# Side-chain replacements in a minibinder against ribosomal protein uL18

The target, bacterial large ribosomal subunit protein uL18: MKDKIEKRLRRKAHIKKVMKNNTKPRLCVFKSLNNIYAQVFSPDNNVLAQASSLSKGIKEKIKGHSGNVEAAKIVGMEIAELCKQKSIIDVAFDRNGYIYHGRVKALADAARENGLNF

The starting binder, a helical protein of 70 residues: GEEEEEEVYLSELIRRFVIEMMEAVEEAAENGLDPDGFEVDFEKIVKKFPEIDSPLARSMKEFFKEILSQ

Predicted starting complex, target first:
């Protein structure tokens, strides 16, 4: 009761908005042990496109197993196609702190090869 | 600086939100919680992130729910 100053407002005050780099969407990569996901956010954090190695249409294209480089390439191709359908070509790549190699690199390379500019 | 506020960008909160959704969906898909469908308590996850705008939260729920509906 005396700890009213522990209101969530202090945590809220610690939260900073994304700085205004609102000239282009960002392509964000997420991965787990077995899957990889790509999401494209507007500068205002609205979702513009999403693709995943777990989605049925993409999952059917993946041969062999391994949340692997080939799956990452397919996800990269798909996210690029979805972006092109919305006339989104120029994006910023956000690797989300993952190391730029393996699946993350494969996704980025495939997206770039399929028309995204970053 | 010993008194620095913990600064958390909104983009970082969105990242954590997506990871939480992703992990819940993968666990449900792997374990087969219900033969007729896989139920993830998406509302429980959404409540953990009150800073996330409702349209974004809805888009994520729809995306991951679609994955489970196969």

The site centered on target strands bearing Phe30, Tyr37, Gln39 and Phe41, bordered by polar loops and by a helix containing His14, Ile15 and Lys16. The binder lay against it with its first and third helices. All structures and binding outcomes described here came from computation, not experiment. Each candidate was made from, and compared with, the best design so far, called the incumbent.

1. The first candidate changed binder Phe63 to Trp. In the third helix, Phe63 had rested against target Gln50, Ala51 and Ser52. The replacement was predicted to impair binding severely and was discarded. Tryptophan also reached target Tyr37 and Gln39, but the binder shifted, losing first-helix contacts with target His14 and Lys16. The larger ring apparently fitted only at the expense of the rest of the interface.

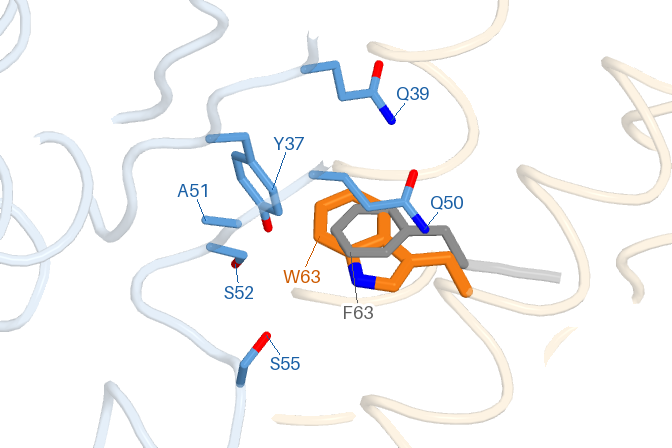
Binder Phe63 to Trp near target Tyr37, Gln39 and Gln50, with the old side chain gray, the new one orange and target residues blue. Each close-up shows one of several predicted models, with close polar atoms joined by dashes; only those that persist from model to model count as bonds in the text.

2. Binder Leu56, which lay against target Phe41 and Asn45 from the third helix, was changed to Phe. This was computed to be strongly unfavorable, and the incumbent stood. No reliable binding arrangement emerged, so crowding by the rigid ring was only a possible cause.

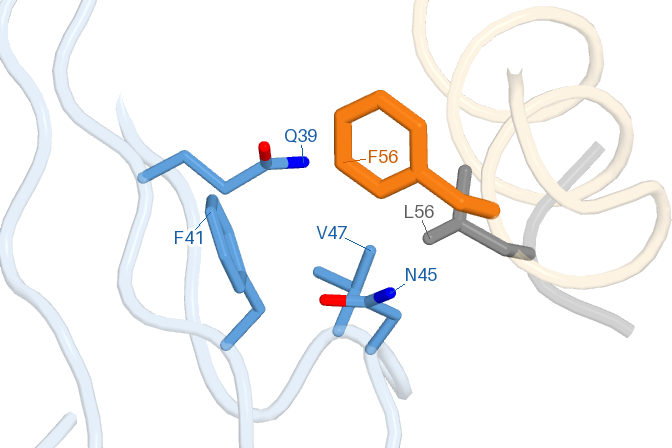
Binder Leu56 to Phe beside target Phe41 and Asn45.

3. The replacement Arg15 to Asn altered a first-helix binder residue that touched target Phe30 and Asn96. It was predicted to improve binding, and this candidate became the incumbent. Asparagine kept both contacts and added a hydrogen bond to target Asp94. Nearby, binder Met22 gained target Phe30 and binder Phe63 gained Tyr37, although binder Met60 lost Phe41. A short amide probably suited this polar edge better than a long, flexible side chain.

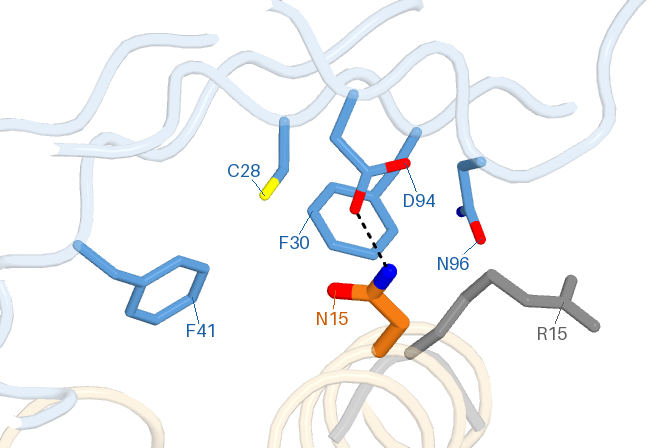
Binder Arg15 to Asn among target Phe30, Asp94 and Asn96.

4. In the binder's second helix, Lys48 only grazed target Glu6 and Arg10. Changing Lys48 to Tyr was predicted to impair binding greatly, and lysine stayed. The candidate could not be placed on the target with confidence, a result that such faint contacts did not explain.

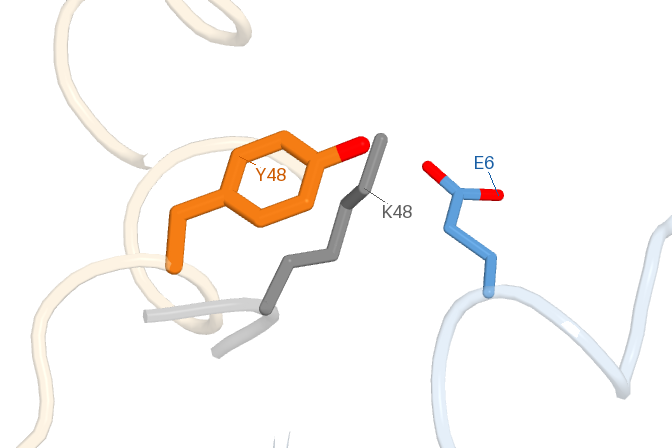
Binder Lys48 to Tyr near target Glu6.

5. Binder Ile14, a first-helix residue that shared target Phe41 and Asn45 with binder Leu56, was changed to Ser. The computed effect was highly unfavorable, so the candidate was dropped. Its position on the target became uncertain, plausibly because a small hydroxyl side chain could not cover Phe41 as a branched hydrocarbon had.

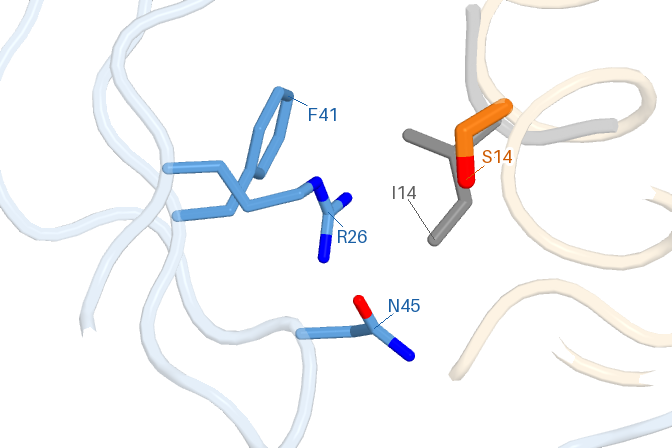
Binder Ile14 to Ser opposite target Phe41 and Asn45.

6. This candidate changed Met60 to Leu in the binder's third helix, where methionine met target Gln39 and Val47. Predicted binding was essentially unchanged, and the incumbent was retained. Leucine kept Val47 and exchanged Gln39 for Phe41, while a few binder contacts with target His14 and Ile15 lapsed. The position seemed to accept either hydrophobic shape.

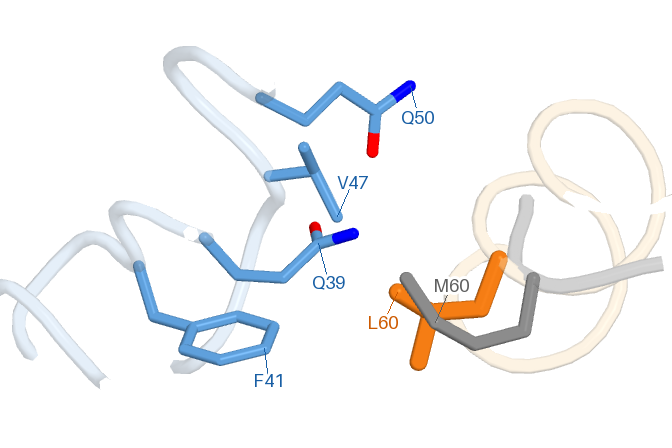
Binder Met60 to Leu near target Gln39, Phe41 and Val47.

7. The binder's C-terminal residue, which brushed target Leu54 and Lys56, was changed from Gln70 to Leu. The replacement was computed to be unfavorable and was not kept. Leucine made no lasting target contact. This exposed end may have been better served by a side chain capable of hydrogen bonding.

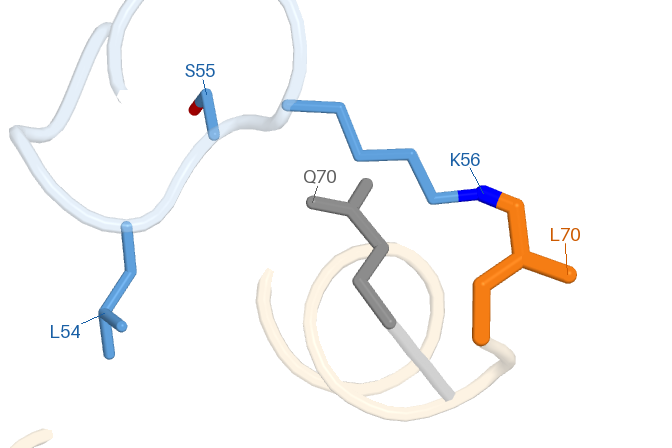
Binder Gln70 to Leu near target Leu54 and Lys56.

8. Early in the first helix, binder Val8 formed backbone-to-backbone hydrogen bonds with target His14 and Lys16. Changing Val8 to Ala was predicted to impair binding sharply, and valine remained. The binder moved, alanine only skimmed target Ile15 and Val18, and binder Glu6 and Glu7 lost their contacts with the target helix. Since alanine has the same backbone groups, the valine side chain had probably helped hold this segment in place.

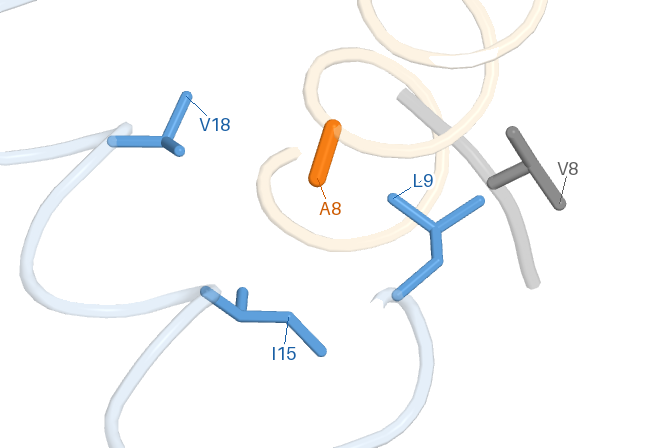
Binder Val8 to Ala beside target Ile15 and Val18.

9. Binder Phe64, in the third helix, leaned on target Tyr37 and was changed to Thr. The candidate was computed to be markedly unfavorable and was set aside. Threonine had no persistent partner on the target, and binder Met22 lost target Lys31 and Ser32. The aromatic ring may therefore have both covered Tyr37 and supported the first helix.

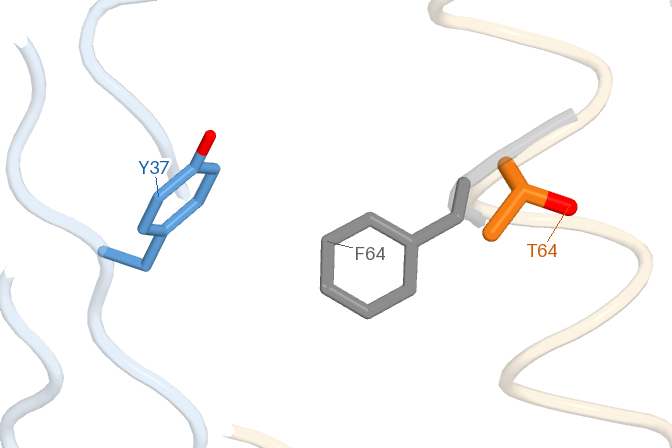
Binder Phe64 to Thr opposite target Tyr37.

10. From the first helix, binder Glu26 hydrogen-bonded to target Ser32, Asn35 and Tyr37. The replacement Glu26 to Gln, which preserved size but removed the charge, was predicted to impair binding severely and was rejected. No dependable complex was obtained. A carboxylate can accept hydrogen bonds at both oxygens, and an amide likely could not satisfy the same cluster of donors.

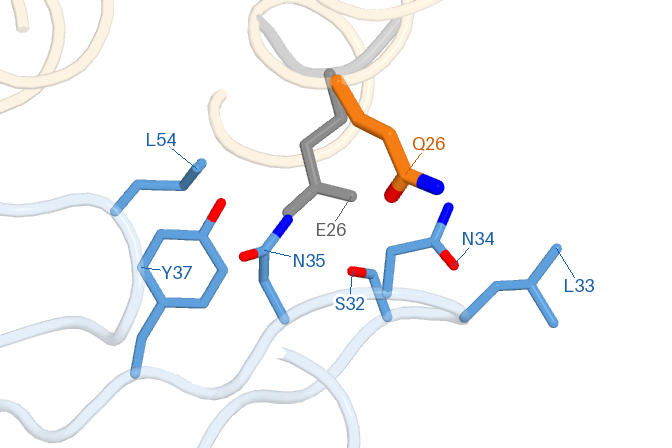
Binder Glu26 to Gln among target Ser32, Asn35 and Tyr37.

11. The same binder residue, with its bonds to target Ser32, Asn35 and Tyr37, was next changed from Glu26 to Ala. This too was computed to be strongly unfavorable, leaving the incumbent in place. Again the binder had no well-defined placement. Together, the two replacements suggested that the carboxylate itself mattered.

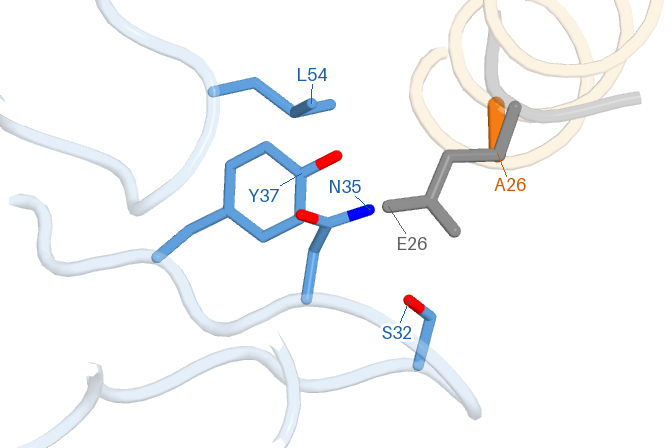
Binder Glu26 to Ala facing target Ser32, Asn35 and Tyr37.

12. Binder Ser11, which touched target Met19 from the first helix, was changed to Arg. The replacement was computed to be favorable, and the candidate, which also carried Asn15, became the incumbent. Arginine hydrogen-bonded to target Asn22 and lay along target Arg26 despite their like charges. The binder's N-terminal contacts were rearranged: Glu4 met target Met19, Glu5 met Ile15 and Glu7 bonded to Asn45, while Glu6 and Glu7 gave up contacts with target His14 and Lys16. The longer reach and new contacts presumably outweighed these losses and the repulsion.

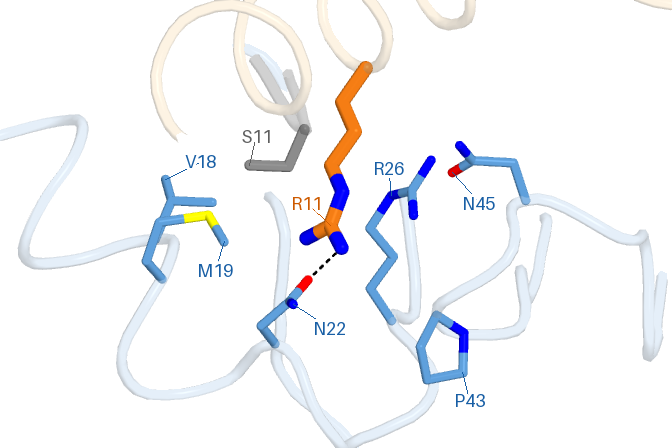
Binder Ser11 to Arg near target Met19, Asn22 and Arg26.

13. Binder Ile19, another first-helix residue, sat on target Phe30. Changing Ile19 to Gln was predicted to impair binding greatly, and isoleucine was kept. Glutamine hydrogen-bonded to target Tyr98 and the backbone of Lys31, and binder Glu30 bonded to target Asn34. However, the contact with Phe30 disappeared, as did the recently gained contacts of binder Glu4, Glu5 and Glu7. Added hydrogen bonds apparently could not repay those losses.

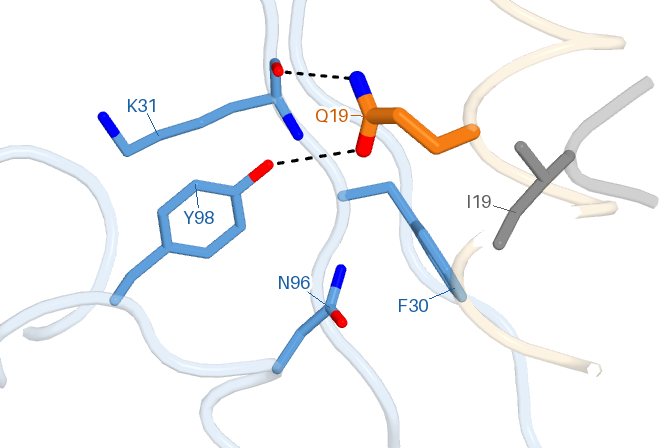
Binder Ile19 to Gln near target Phe30, Lys31 and Tyr98.

14. Binder Phe63, now against target Gln50 and Ala51, was changed to Trp in the current incumbent. The computed outcome was very unfavorable, and the candidate was discarded. Tryptophan spread onto target Tyr37, Gln39 and Ser52, the binder shifted, and its Glu4, Glu5 and Glu7 lost their partners. Similar behavior in two backgrounds pointed to a size limit here.

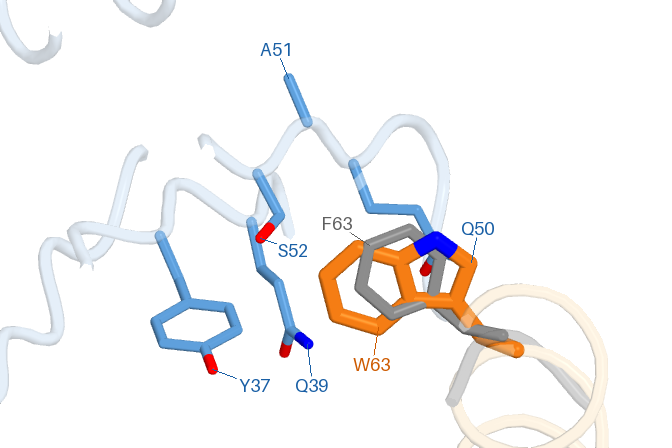
Binder Phe63 to Trp among target Tyr37, Gln50 and Ala51.

15. The replacement Met60 to Gln put an amide where the binder touched target Gln39 and Val47. A large impairment of binding was predicted, so methionine stayed. The modelled complex was unreliable. Because leucine had been tolerated and glutamine is close to methionine in length, polarity was the likelier cause.

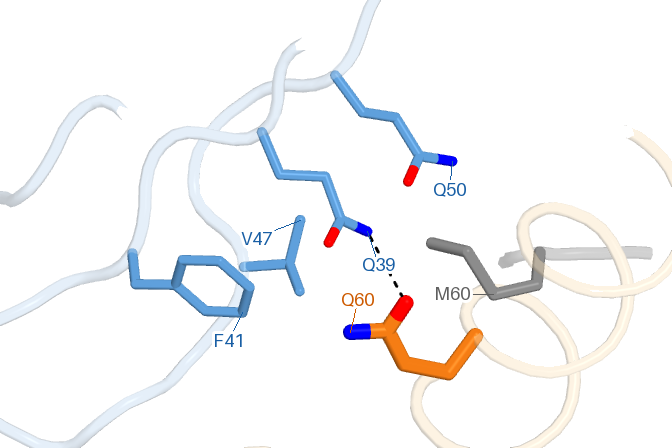
Binder Met60 to Gln near target Gln39 and Val47.

16. Binder Glu7, hydrogen-bonded from the first helix to target Asn45, was changed to Asn. This was computed to be highly unfavorable, and the incumbent was kept. Asparagine held no consistent contact, binder Glu4 lost target Met19, and binder Val8 lost Ile15 and Met19. Shorter reach, loss of charge or both may have loosened this end of the helix.

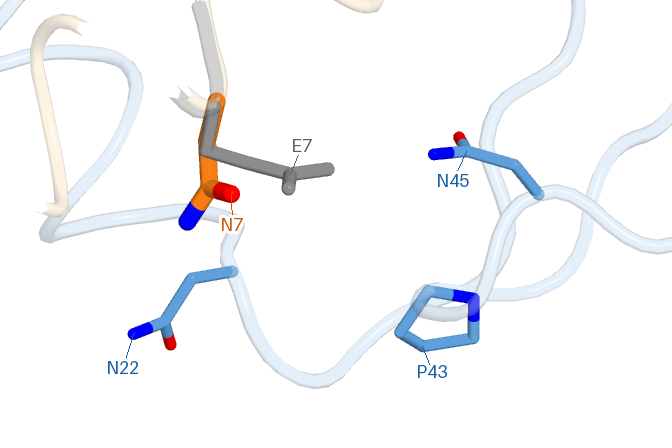
Binder Glu7 to Asn near target Asn22 and Asn45.

The best design overall was candidate 12, which combined Arg15 to Asn with Ser11 to Arg. It had a confidently modelled interface and was predicted to bind far better than the starting binder.

Its sequence: GEEEEEEVYLRELINRFVIEMMEAVEEAAENGLDPDGFEVDFEKIVKKFPEIDSPLARSMKEFFKEILSQ

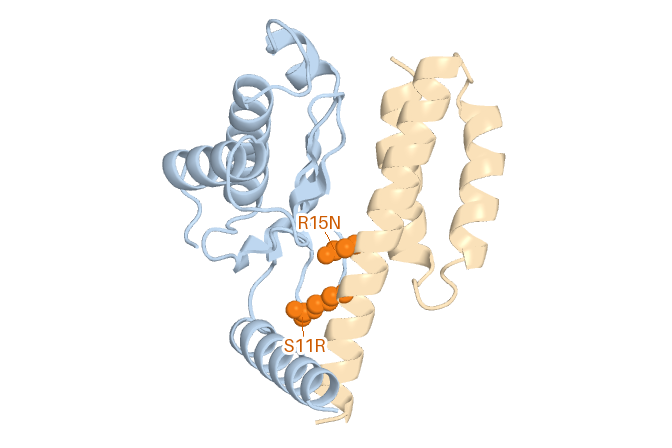
The final complex, with the target pale blue, the binder pale orange and the side chains that differ from the start shown as orange spheres.

For this target, the predictions favored a hydrophobic center with closely matched side chains. Binder Ile14 and Leu56 covered target Phe41, binder Val18, Ile19 and Met22 covered Phe30, and binder Phe64 covered Tyr37. Binder position 60 accepted Met or Leu against target Val47, position 63 preferred Phe beside target Gln50 and Ala51, and position 8 preferred Val against the target helix.

Around that center, the predictions favored specific polar groups on the binder: a carboxylate at 26 for target Ser32, Asn35 and Tyr37; Asn at 15 for Asp94 and Asn96; Arg at 11 for Asn22; Glu at 7 for Asn45; and Gln at 70 for the backbone of Leu54 and Lys56. They argued against larger rings at binder positions 56 and 63, polar replacements at 14, 19, 60 and 64, loss of the charge at 26, and Tyr in place of Lys48.